The target was an anti-sigma factor antagonist from Planctomycetota.

Target sequence: MSDEPELDSSDDSGFHSPQYALTEDGLLKVYSVGPTTVLGFDGQDVPSEFNAAHYRAAISDLLVANDSSIVAFDLSGVKLVPSGMLGLLVSLKQLDKLTPTVQIFNPSDDVKEVLQITKLNTLIEVHELEA

Starting binder sequence: NSNIAYAAGLSDEEIKELLERLKKEFKKRFGDKLPLDEEMVEIFFYLMKKGKLILDIKEGVDFLEAYANQ

All structures and binding outcomes described here were predicted by computation, and none was measured in an assay.

In the E59W/A66L mutant, predicted recognition of the target was far poorer than in the starting design. In the binder's third helix, E59 had hydrogen-bonded to the backbone of target G84, and A66 had rested against target V90. The mutant could not be placed reliably on the target. Both new side chains were bulkier, and tryptophan could not accept a hydrogen bond as the carboxylate had, so either crowding or lost bonding may have contributed.

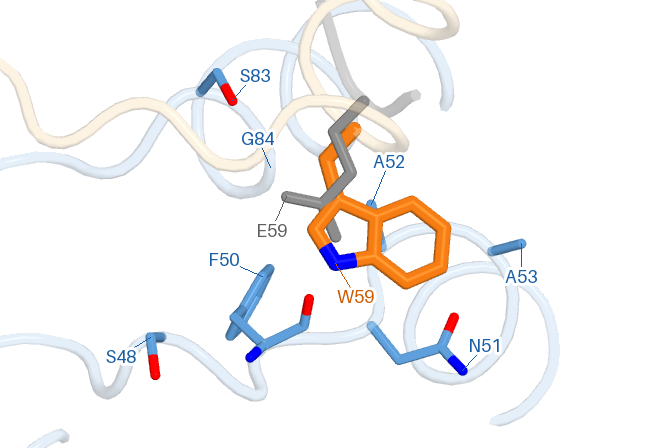
E59W near target F50, S83 and G84, with the old side chain in gray, the new one in orange and target residues in blue. Each close-up shows one of several predicted models, with close polar atoms joined by dashes; the text counts only contacts that most of the models share.

According to the prediction, K52Q/F63Y made the binder much worse at holding the target. At loop position 52, hydrogen bonds replaced the salt bridges to target D110 and E113. In the third helix, Y63 kept the contacts of F63 with target L86, G87 and V90 but lost L120, while binder Y67 lost target L120 and its hydrogen bond to the T118 backbone. The added hydroxyl may have suited this nonpolar patch poorly and disturbed the neighboring packing.

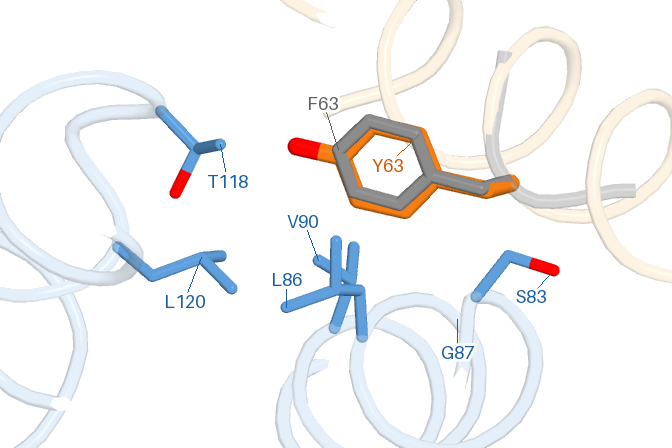
F63Y among target L86, G87, V90 and L120.

When L47F/L55Y/E59I/Y67F was introduced into the starting design, predicted binding was greatly weakened, and no dependable bound arrangement emerged. L47, in the second helix, had contacted target V114 and I117, whereas loop residue L55 had only grazed target S83. E59I and Y67F removed the groups that had hydrogen-bonded to the target backbone at G84 and T118, a plausible cost that could not be separated from the added bulk at 47 and 55.

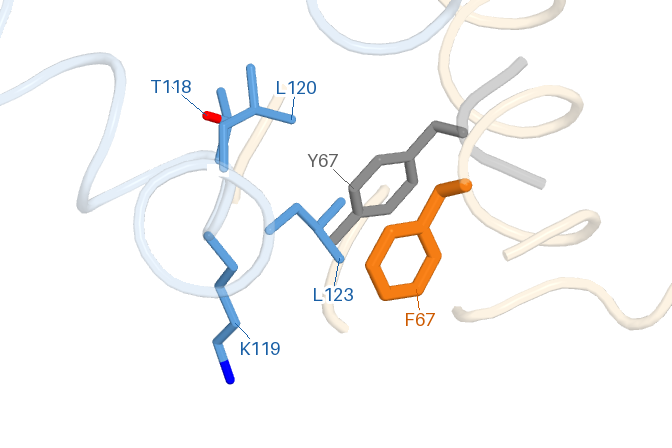
Y67F beside target T118, K119, L120 and L123.

The I43L/L55D/D56E/Q70L mutant was predicted to recognize the target far less well than the starting design. I43, in the second helix, had lain against target I117, the backbone of loop residue D56 had bonded to target S83, and terminal Q70 had covered target V90 and L123. The mutant's position was uncertain, so contacts could not explain the loss, although adjacent acidic side chains at 55 and 56 might have unsettled the loop.

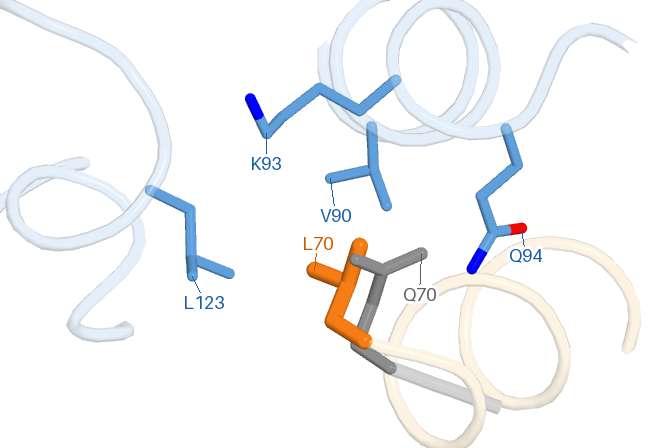
Q70L near target V90, K93, Q94 and L123.

By the prediction, A7P/K52Y/E59Q/F63G left the binder much worse at holding the target, with no trustworthy model of the complex. A7 had made no lasting target contact, but the other mutations removed the charges at 52 and 59 and the ring that had spanned target L86, G87, V90 and L120. Glycine at 63 probably vacated that patch and weakened the helix, although its effect was not isolated.

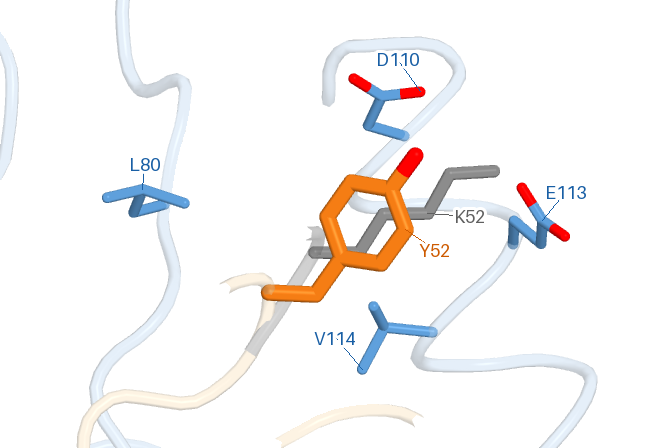
K52Y near target L80, D110, E113 and V114.

When E59D/A66Y was introduced, modelled binding was weaker than in the starting design. The shorter D59 touched target S83 and G84 but no longer hydrogen-bonded to the G84 backbone. Y66 reached beyond target V90 to S91 and Q94, while binder Y67 lost contact with target L120. The wider coverage at 66 apparently did not compensate for these losses.

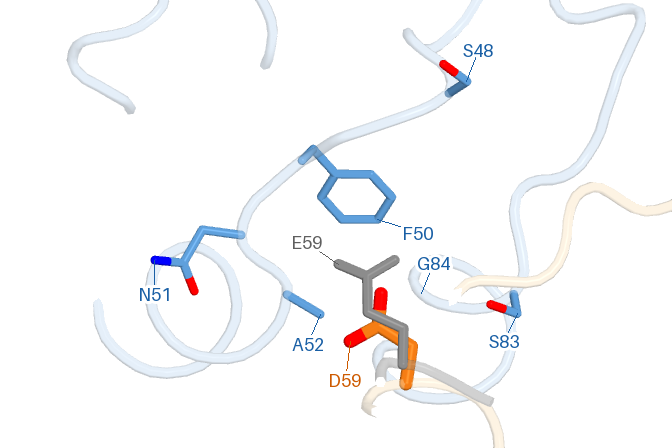
E59D near target F50, S83 and G84.

In the L18V/K52L mutant, predicted recognition of the target was improved over the starting design. Position 18, in the first helix, had no persistent target contact before or after. L52 still lay against target D110 and E113 but could not form salt bridges, suggesting that these were dispensable, as exposed ion pairs often are. The contacts did not explain the gain or show which mutation caused it. Both mutations were carried forward.

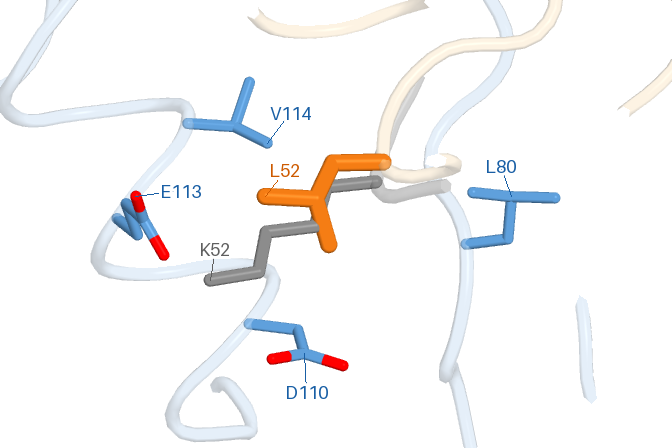
K52L near target L80, D110, E113 and V114.

According to the prediction, I4T/F44L/G60A/N69K made the binder better at holding the target than the best design so far. Loop position 4 and second-helix position 44 remained without stable target contacts, and third-helix positions 60 and 69 still only brushed target S83 and Q94, respectively. The backbone of binder A66 gained a hydrogen bond to target Q94, while binder Y67 lost a contact with target L123. Alanine favors helices more than glycine does, so a steadier third helix was one possible explanation. All four mutations were retained in the new best design so far.

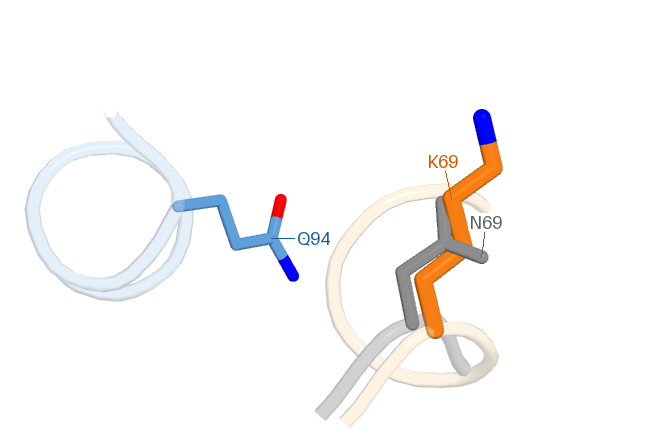
N69K beside target Q94.

When Y46F/L53W/I54V/Q70H was introduced into the best design so far, predicted binding was greatly weakened. F46, in the second helix, kept target I117 but lost the hydrogen bond to E113, and H70 kept target L123 but not V90. In the loop, W53 added target V114 to its S83 and L86 contacts, while V54 still touched target L80 but lost the backbone pairing with V81 and S83. The bond from binder D56 to target S83 also disappeared. The large indole or the shorter valine may have shifted the loop out of register.

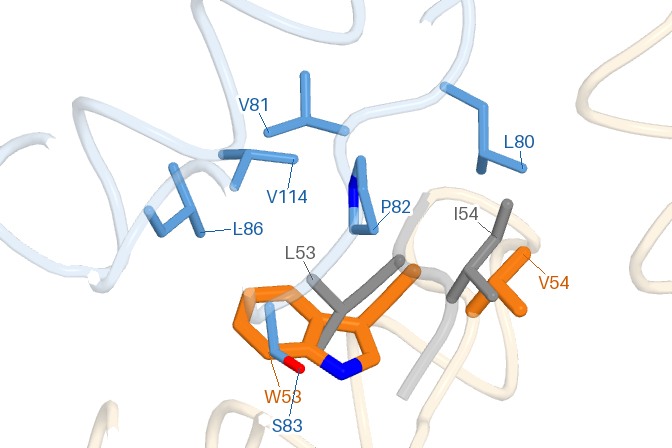
L53W and I54V near target L80, V81, S83, L86 and V114.

In the L52F/E59T/A66Y/Y67K mutant, computed recognition of the target was far poorer than in the best design so far. F52 kept the contacts with target D110 and E113, and T59 preserved the hydrogen bonds that E59 had been making to target S83 and G84. Y66 reached target L123 but lost its backbone bond to Q94. K67 still bonded to the target T118 backbone but left L120, and binder Q70 lost target V90 and L123. Disrupted packing at the end of the third helix was a plausible cause.

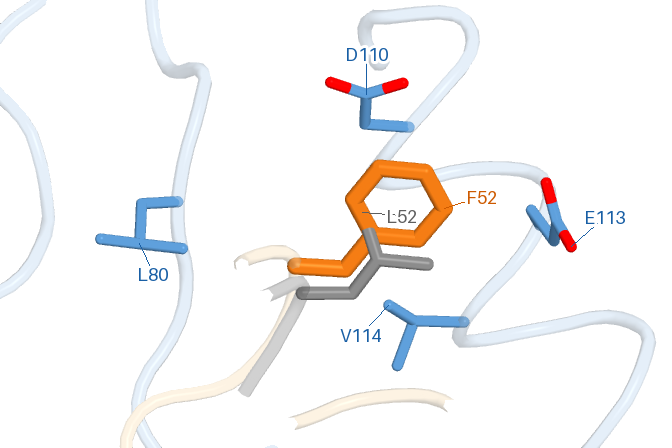
L52F near target L80, D110, E113 and V114.

The prediction was that Y46Q/L52K made the binder about as good at holding the target as the best design so far, which stayed in place. Q46 gave up the tyrosine's hydrogen bond to target E113 and its contact with I117. K52 restored the salt bridges to target D110 and E113, and binder K50 also paired with E113. Either the tyrosine contributed little or the new contacts offset its loss.

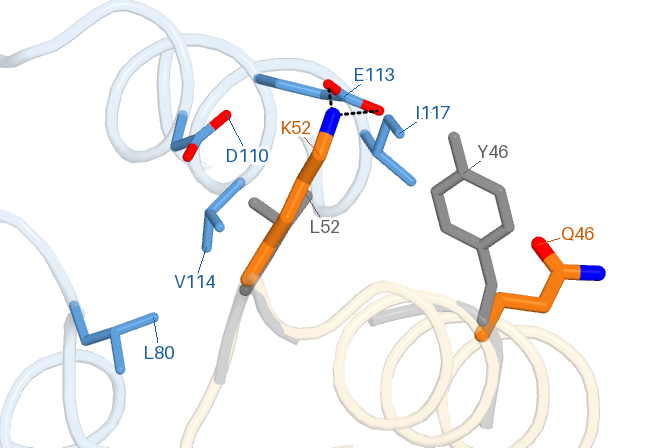
L52K and Y46Q near target D110, E113, V114 and I117.

When I54K/L55N/E59L/Q70R was introduced, predicted binding fell sharply and the binder had no well-defined position on the target. Lysine put a charge where I54 had met target L80 and paired with the V81 and S83 backbone. Leucine at 59 could not reproduce the hydrogen bonds to target S83 and G84, and arginine brought a charge toward target V90 and L123. Any of these mismatches could have contributed.

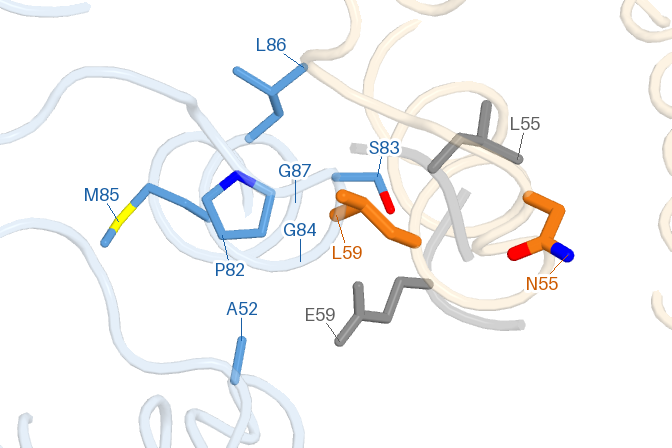
E59L and L55N near target P82, S83 and G84, with the mutant overlaid on the earlier design's pose.

The I43P/L47R/F63Q/A66L mutant was predicted to recognize the target far more poorly than the best design so far, and its placement was unreliable. Proline probably distorted the second helix where I43 had met target I117. Arginine and glutamine put polar groups where L47 had contacted target V114 and I117 and F63 had covered target L86, V90 and L120. Together with the larger residue at 66, these changes likely spoiled the hydrophobic fit of both helices.

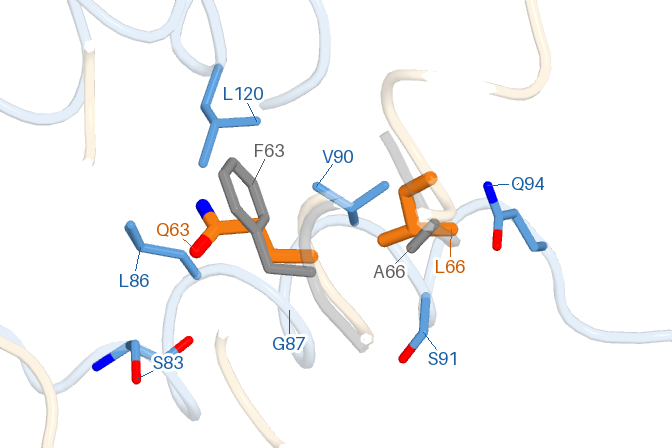
F63Q and A66L near target L86, G87, V90 and S91, with the mutant overlaid on the earlier design's pose.

According to the prediction, E59Y/A66I made the binder much worse at holding the target. Y59 lay against target F50, N51 and G84 but lost the hydrogen bonds to S83 and G84. I66 added target S91 to its V90 contact but lost the backbone bond to Q94. Both side chains touched new surface at the expense of polar anchors, which appeared to be an unfavorable exchange.

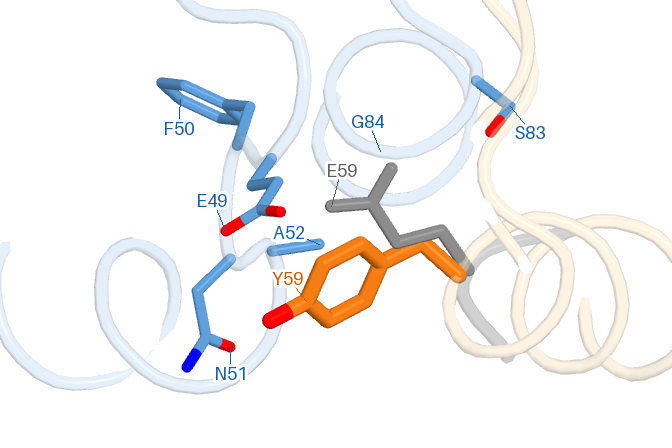
E59Y near target F50, N51, S83 and G84.

When L52F/A66T was introduced into the best design so far, modelled binding was greatly weakened. F52 retained target D110 and E113, and T66 kept target V90 and the backbone bond to Q94 while adding S91. The losses appeared at the unchanged binder E59, which no longer hydrogen-bonded to target S83 or G84. The branched threonine may have shifted the third helix, although an effect of the ring at 52 could not be excluded.

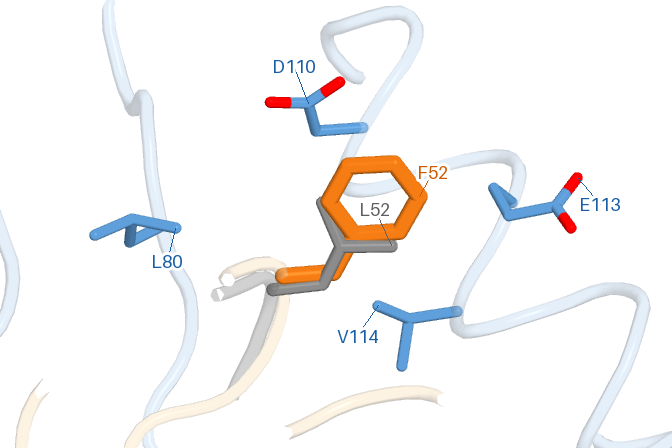
L52F beside target D110 and E113, with L80 and V114 also drawn.

In the I43V/D56N/Y67F/Q70F mutant, predicted recognition of the target was poorer than in the best design so far. V43 touched target T118 as well as I117, N56 kept the backbone bond to target S83, and F70 extended its contacts to target K93 and Q94. F67 stayed on target L120 but, lacking the hydroxyl, lost the hydrogen bond to the T118 backbone. That bond was the clearest loss and may have outweighed the extra packing.

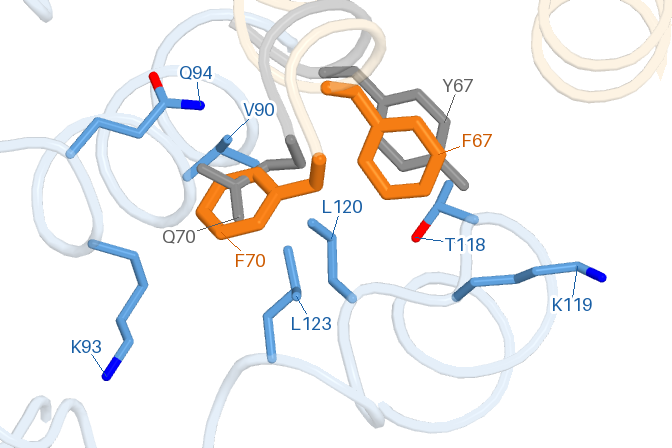
Q70F and Y67F near target V90, K93, Q94, T118, L120 and L123.

By the prediction, E59H/F63L made the binder far worse at holding the target. H59 left target S83 and G84 for F50 and N51, hydrogen-bonding to the F50 backbone. L63 retained target L86 and G87 but no longer reached V90 or L120. Leucine thus seemed too small to span the patch despite being hydrophobic, though the change at 59 may have shared the cost.

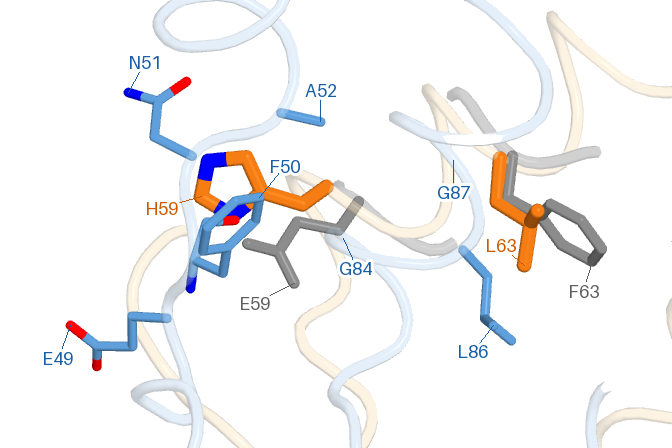
E59H and F63L near target F50, N51, G84, L86 and G87.

When D56S/E59N/A60S/Q70H was introduced, predicted binding was essentially unchanged, and the mutations were not kept. S56 preserved the backbone bond to target S83, as expected of a main-chain contact, and H70 kept target L123 while losing V90. N59 still touched target G84 but hydrogen-bonded to the target F50 backbone instead, while S60 supplied a new bond to target S83. These small polar residues may together have substituted for the glutamate.

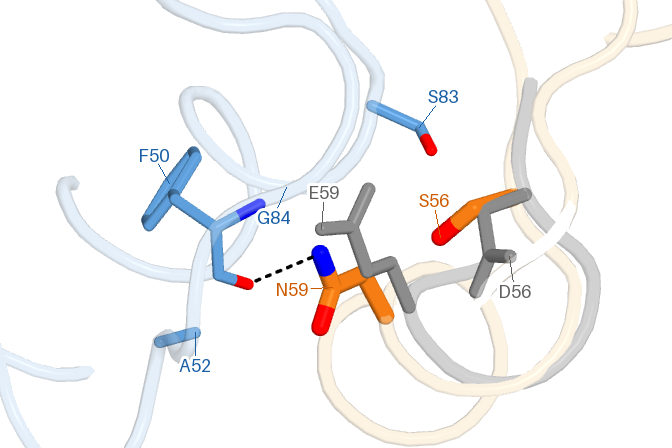
E59N and D56S near target F50, A52, S83 and G84.

In the T4I/L52K mutant, predicted recognition of the target was about equal to that of the best design so far, which was retained. Position 4 again had no lasting target contact. K52 regained the salt bridges to target D110 and E113, while binder L53 and E59 lost contact with target S83. Reverting both positions at no evident cost suggested that neither L52 nor T4 was essential to the earlier gains.

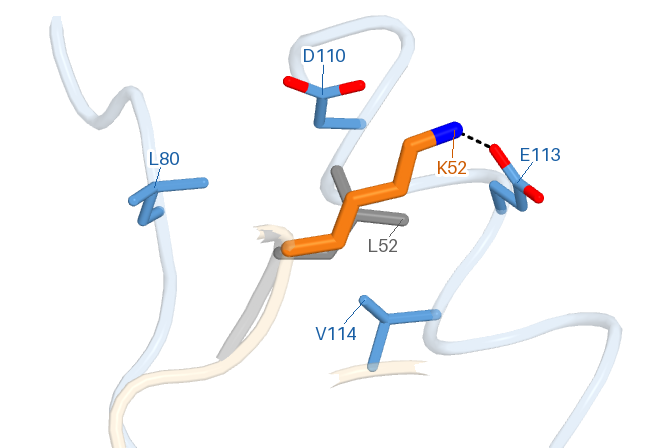
L52K near target L80, D110, E113 and V114.

The best design overall carried I4T/L18V/F44L/K52L/G60A/N69K. It was predicted to bind far better than the starting design, and its interface was modelled with confidence.

Final binder sequence: NSNTAYAAGLSDEEIKEVLERLKKEFKKRFGDKLPLDEEMVEILFYLMKKGLLILDIKEAVDFLEAYAKQ

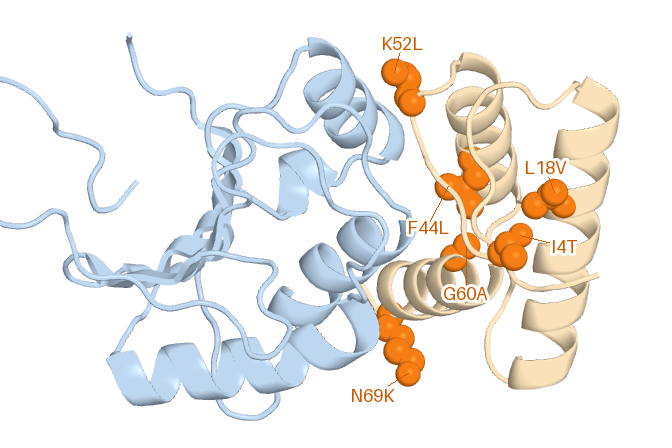
The final complex, with the target in pale blue, the binder in pale orange and side chains that differ from the start as orange spheres.

The predictions favored keeping the original hydrophobic core, with the gains arising from mutations at or outside its edge. Because mutations always came in groups, the preferences at single positions remained inferences. Binder M40, I43 and L47 supplied nonpolar side chains for target T118, I117 and V114. F63 spanned target L86, G87, V90 and L120, and every mutant with a smaller or more polar residue there fared far worse. Y67 provided both a ring for target L120 and a hydroxyl for the T118 backbone. In the loop, the favored arrangement had aliphatic L53 and I54 against target L86 and L80, with the main chain at 54 and 56 bonded to target V81 and S83.

The predictions also favored glutamate at binder position 59 for hydrogen bonding to target S83 and G84, matched only by asparagine in a mutant that also carried S60. Alanine suited position 66, opposite target V90, where every larger residue accompanied a loss. Position 52 accepted leucine or lysine beside target D110 and E113, and positions 46, 56 and 70 tolerated some polar replacements. The changes to avoid, on these predictions, were aromatic residues at 52, bulky or nonpolar residues at 59, charges or proline in the hydrophobic contacts, and added bulk that came at the expense of hydrogen bonds to the target backbone.